Researcher: The target is prefoldin subunit 2 from Ochrophyta: MTDSTSPPPSQQQVIQTFKQMENECRQFVTKISELEQERNEHDLVIKTLTPLPKERKAFRLVGGVLVERSVETVLPSVQENRENLVKVLTNLNDMLEKRSKETYEFKVKFNIKTEEEAKQEQKRMQEQGA

The starting binder is a nanobody: QVQLQESGGGLVQPGGSLRLSCAASGSTSNIRRMGWYRQDPGKGRELVALIYTNGVIKYAGSVKGRFTISRDNAKNTVYLEMSSLKPEDTAVYYCNAKVRRESFLFEDFWGQGTQVTVSS

Modelled complex:
């Protein structure tokens, strides 16, 4: 029979959970930044190729190898990849927004103070109490 | 800080149309998305439509096909074109802007709201 009255988590468990939540948020931020740079690279390619004649020679990296193509074959592929990056970025940002809210609510619920917040409060109490 | 000014609400008959406008001013550079929410008295706010700065648009299922959100970047203004209005669309409509402040902190800004009433 599963126990429906579990003991409350320890302070150490709460802090470990909070740090994991923060780490997940940072992982989202890092991935978002990486994909934003990739999208910006696609935007530059699109800007460069769009005014060119469709027969004009263009190059594309495929598995680290530069392959000669034409604008009419490269441009639609780059545009499609850019659209996919935008969709992924939107989803990642929505996930980050949700996880950030959950992380903040957890912090408030368990009255967790960051190391910097604790140092600032201790410093303020010493200044007022002294 | 972002200030949002809504306009365009009013009374309309069922099947009618309205156009809501929301002008953003102040520190607008980090706005990630803008959109519209609506609220009946005594209920929570319901998402209506979002437009992201990257061009992605999302609609609530109840308004898809009837409402169109758009953005005029030159005016920092977002529009909601509402057509085929139903009595169920009666609500206070709020403009919202979501701003990314730091690496993973987000802040919502809200307008004052504009009343839309669909009644014969």

How does it sit?

Modeller: Structures and mutation outcomes alike are computed here, not measured. Numbering runs sequentially along each chain, without an antibody scheme. The binder's three CDR loops lie against target helices. In CDR1, R32 and R33 form salt bridges with target D94 and E97. In CDR2, Y52 and K58 also engage D94. In CDR3, F104 rests against target C25, V29 and L96, and F106 against L96 and E97.

Researcher: Does the binder attach better after R to Y at position 33 and R to M at position 100?

Modeller: Yes, it is predicted to attach better, and becomes the incumbent, the design that further mutations build on. Binder Y33 trades two salt bridges for packing and a hydrogen bond with target E97. In CDR3, M100 settles against target V29, which arginine only grazed, plausibly suiting that nonpolar spot. The pose also shifts, bringing binder N54 to target E36, so neither mutation takes sole credit.

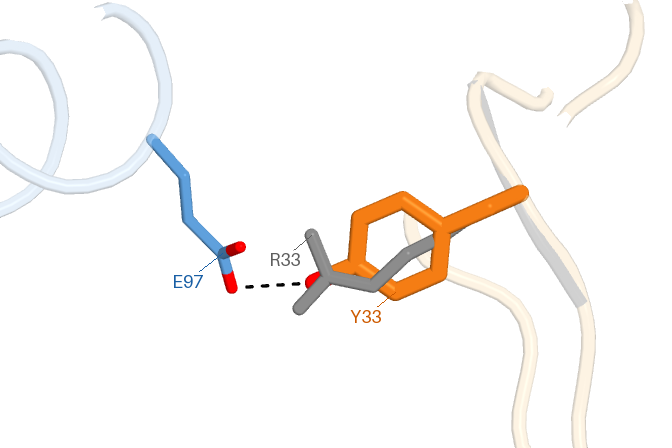
R to Y at position 33 beside target E97, with the old binder laid onto the new pose, the old side chain gray, the new orange and target residues blue. Only one of the repeated predictions is pictured each time, with dashes for its possible hydrogen bonds; a bond that most other predictions lack is treated as absent in the text.

Researcher: Does L to F at position 105 lose or gain affinity?

Modeller: It gains predicted affinity and is kept. This CDR3 leucine lay against target T103, Y104 and K107. Phenylalanine retains those neighbours and reaches target F18, so the larger ring probably fills this partly aromatic patch better.

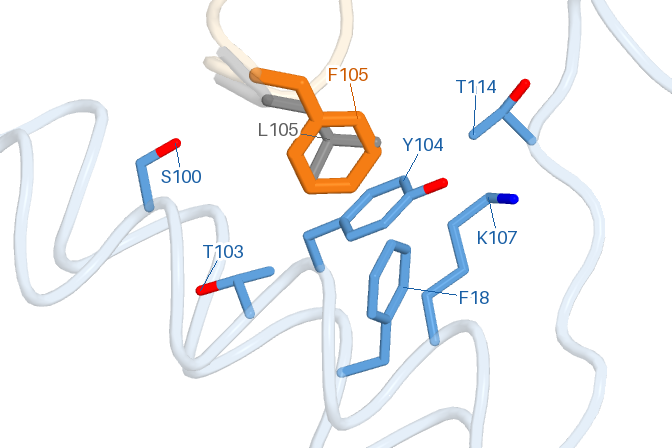
L to F at position 105, among target F18, T103, Y104 and K107.

Researcher: Evaluate M to R at position 100 with F to M at position 106.

Modeller: Predicted affinity drops sharply, and the incumbent stays. Binder M100 touched target V29, while F106 covered target L96, E97 and S100. The candidate has no reliable placement. Returning a charge beside valine may hurt, but the two mutations cannot be separated here.

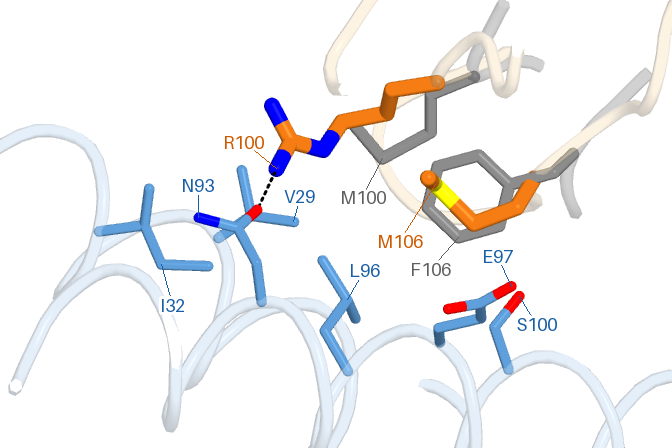
M to R at position 100 and F to M at position 106, near target V29, L96 and E97.

Researcher: With R to L at position 32, does the binder still hold on as well?

Modeller: No, its modelled hold is far weaker, so arginine stays. Binder R32 hydrogen-bonded to target N93, which leucine's side chain cannot do. With no dependable pose for the candidate, whether that loss is the cause remains unclear.

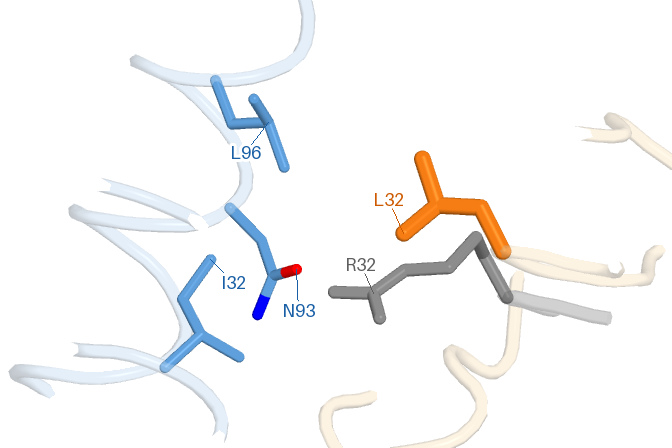
R to L at position 32, near target I32, N93 and L96.

Researcher: Is Y to R at position 33 with S to Y at position 103 predicted to bind more strongly?

Modeller: Yes, it is predicted to bind more strongly, and both mutations carry forward. Binder R33 restores a salt bridge to target E97, where tyrosine was just packing. In CDR3, Y103 gives up serine's hydrogen bond to target E22, but lies against E22 and T114 and hydrogen-bonds to the backbone of target E115. Charge pairing, longer reach or both could explain the gain.

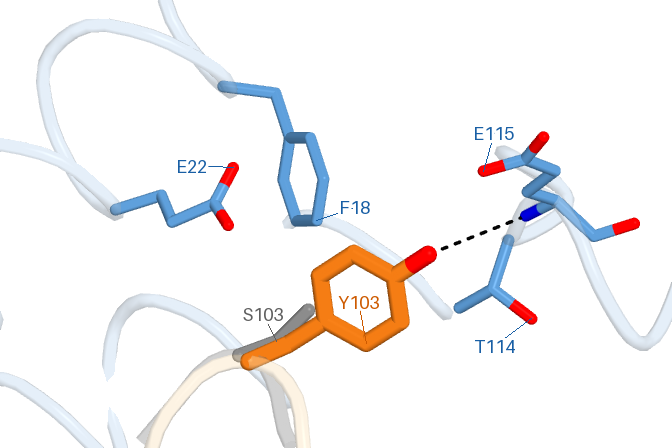
S to Y at position 103, near target F18, E22, T114 and E115.

Researcher: Say whether F to G at position 105 with F to M at position 106 raises binding.

Modeller: It doesn't; computed binding falls steeply, and the candidate is dropped. No convincing pose emerges. Glycine removes the ring that met target F18 and Y104 and may loosen the loop, though methionine's share is unknown.

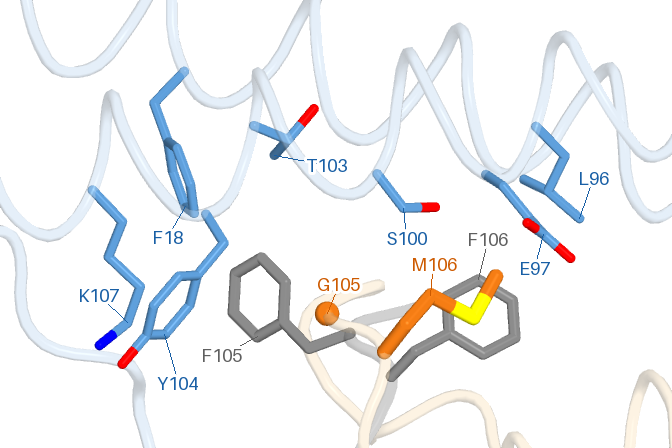
F to G at position 105 and F to M at position 106, near target F18, L96 and Y104.

Researcher: Does it attach better after Y to S at position 103 and F to S at position 105?

Modeller: No, it is expected to attach far less well, so both rings stay. Together they covered a target patch including F18, E22, Y104 and T114. Small polar serines probably cannot replace that packing, and the candidate's placement is uncertain.

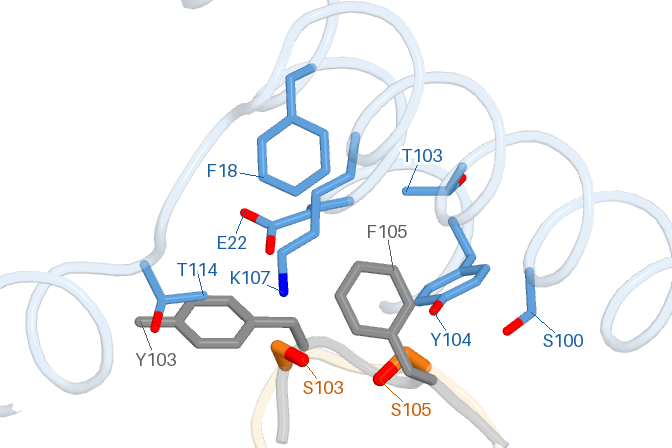
Y to S at position 103 and F to S at position 105, near target F18, E22, Y104 and T114.

Researcher: Is affinity lost or gained with K to N at position 58?

Modeller: Much predicted affinity is lost, and lysine stays. Binder K58 formed a salt bridge with target D94, while the candidate has no trustworthy pose. Asparagine is shorter and neutral, suggesting that reaching this acid with a positive charge matters.

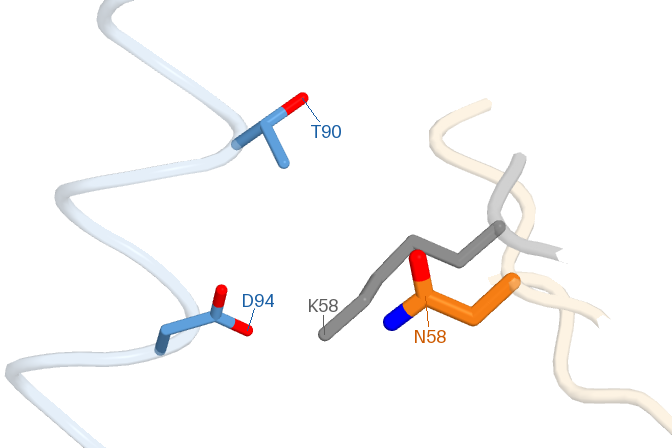
K to N at position 58, near target T90 and D94.

Researcher: What is the effect of N to H at position 54 with F to E at position 104?

Modeller: Modelled affinity decreases greatly, and neither is kept. Binder N54 hydrogen-bonded with target E36 and, through a backbone contact, R39. Binder F104 lay across target E22, C25, R26 and V29. Glutamate would put a charge on a partly nonpolar surface beside another acid, but histidine could also disturb CDR2, and there is no credible pose to inspect.

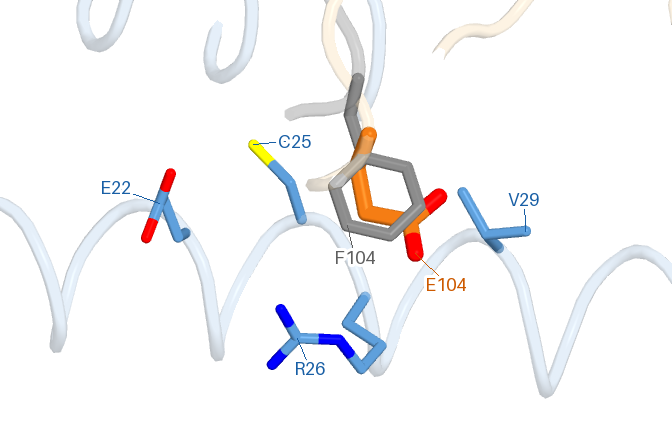
F to E at position 104, near target E22, C25, R26 and V29.

Researcher: Does it hold on as well with R to F at position 32 and F to M at position 106?

Modeller: Yes, and even better in the prediction, making this the incumbent. Binder R32 had come to only brush the target, whereas F32 sits against target N93, L96 and E97. Binder M106 keeps target L96 and E97 but loses S100. Since leucine fared badly at 32, albeit in an earlier design, a broad ring may matter more than being nonpolar alone.

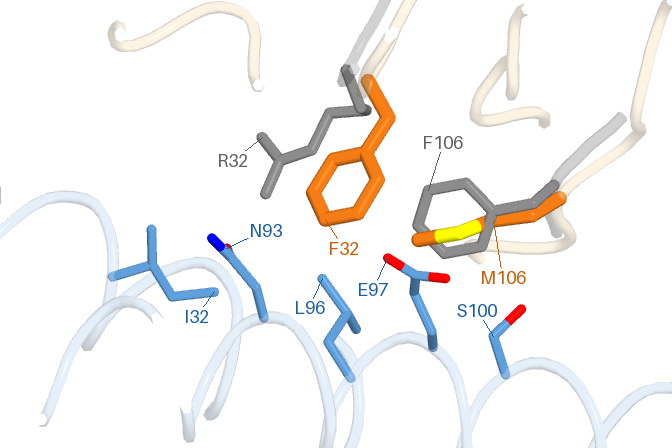
R to F at position 32 and F to M at position 106, near target N93, L96, E97 and S100.

Researcher: Is binding stronger with T to N at position 53 and M to F at position 106?

Modeller: No, predicted binding is comparable, so the incumbent stands. In CDR2, T53 had no steady contact, and N53 only skims target E36. Binder F106 regains target S100 without evident benefit, suggesting either side chain serves at 106.

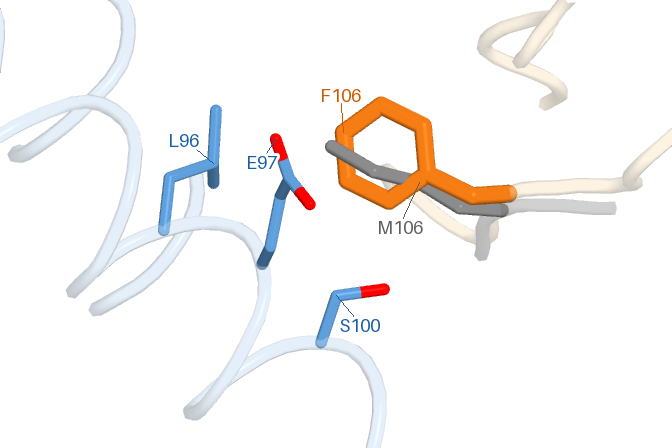
M to F at position 106, near target L96, E97 and S100.

Researcher: Does K to F at position 58 with Y to Q at position 103 raise binding?

Modeller: It doesn't; it lowers predicted binding severely and is set aside. Phenylalanine cannot form the salt bridge to target D94, and glutamine lacks the ring that met target F18, E22 and T114. The pose is unresolved, but the earlier mutation at 58 suggests losing lysine could suffice.

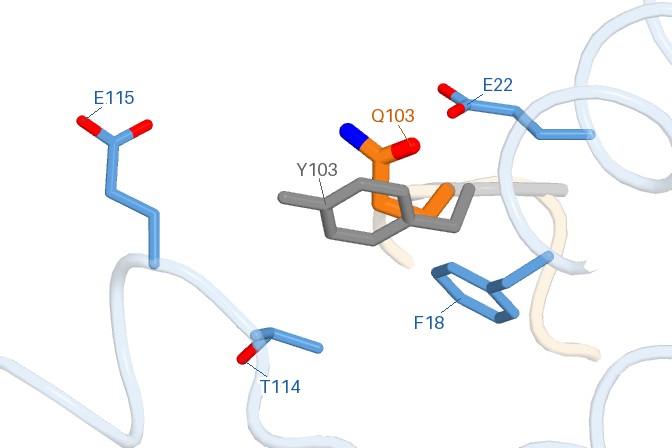
Y to Q at position 103, laid onto the earlier design's pose, near target F18, E22 and T114.

Researcher: Is attachment better after F to P at position 32 and Y to F at position 103?

Modeller: No, modelled attachment is far poorer, and neither carries forward. Binder F103 keeps tyrosine's packing partners, whereas P32 loses steady contact with target N93, L96 and E97. That points toward proline, which may also distort CDR1, though the missing hydroxyl could contribute.

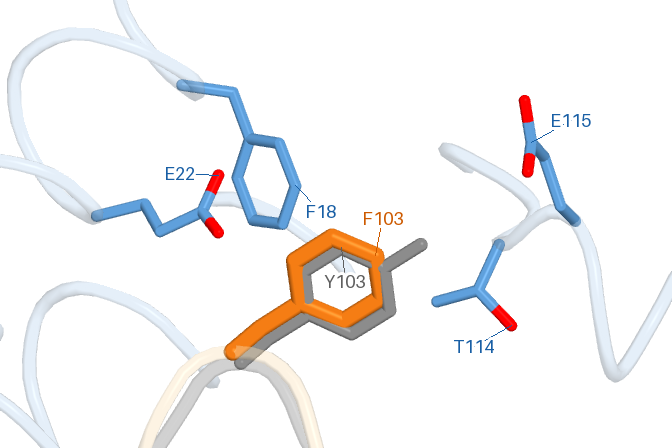
Y to F at position 103, near target F18, E22, T114 and E115.

Researcher: Does F to T at position 32 with F to D at position 104 lose or gain affinity?

Modeller: It loses heavily in predicted affinity, leaving the incumbent in place. No clear pose remains. Threonine offers less surface to target L96, and aspartate would bring charge near target V29 and E22; either could be costly.

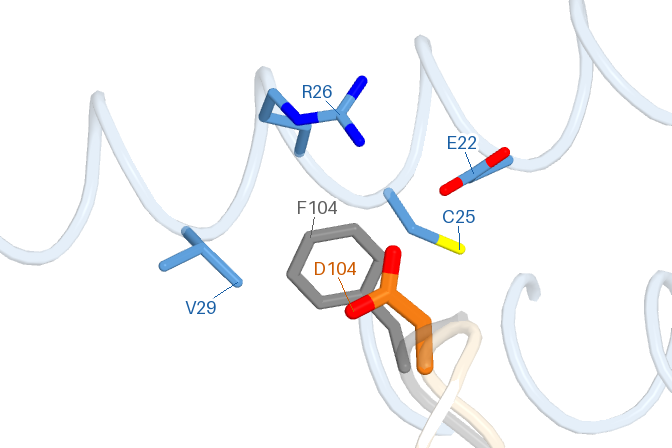
F to D at position 104, laid onto the earlier design's pose, near target E22, C25, R26 and V29.

Researcher: Evaluate Y to S at position 103 with F to G at position 105.

Modeller: Computed affinity decreases, so the incumbent remains. Binder S103 hydrogen-bonds to target E22 and touches K107, but G105 only grazes target Y104. Both positions lose target F18, and the polar contact apparently cannot repay the lost packing.

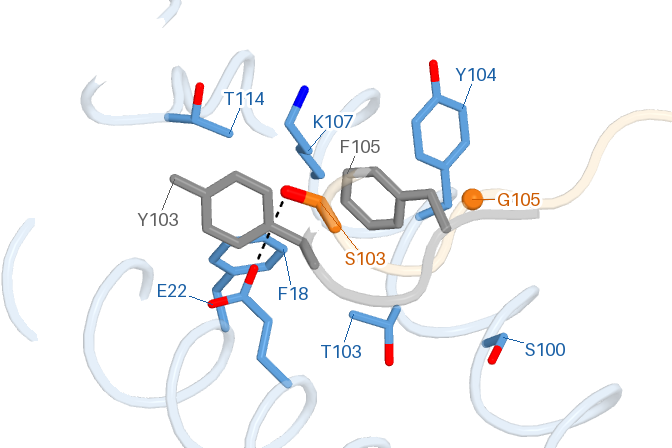
Y to S at position 103 and F to G at position 105, near target F18, E22, Y104 and K107.

Researcher: Which design is best overall?

Modeller: The incumbent, predicted to bind far better than the start, with moderate confidence in its interface. It carries the new residues F32, M100, Y103, F105 and M106: QVQLQESGGGLVQPGGSLRLSCAASGSTSNIFRMGWYRQDPGKGRELVALIYTNGVIKYAGSVKGRFTISRDNAKNTVYLEMSSLKPEDTAVYYCNAKVMREYFFMEDFWGQGTQVTVSS

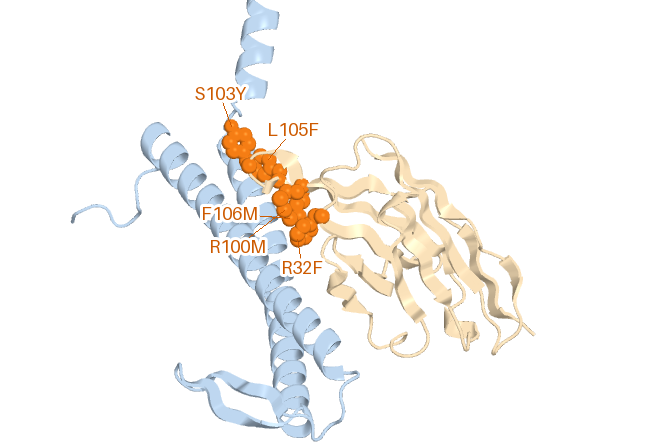
The final complex, with the target pale blue, the binder pale orange and side chains that differ from the start as orange spheres.

Researcher: What does this target want from a binder?

Modeller: The predictions favor broad aromatic packing alongside well-placed positive charges. Binder Y103, F104 and F105 cover the target around F18, E22, V29 and Y104, while binder F32 meets target N93 and L96. Binder K58 and R33 pair with target D94 and E97 respectively, and binder N54 hydrogen-bonds to target E36. Methionine appears to suit position 100, and methionine or phenylalanine position 106.

Single mutations support K58 and F105 most directly; the other preferences rest on paired changes. The predictions disfavor removing the charge at 58, shrinking the rings at 103 and 105, acids at 104, and leucine, proline or threonine at 32.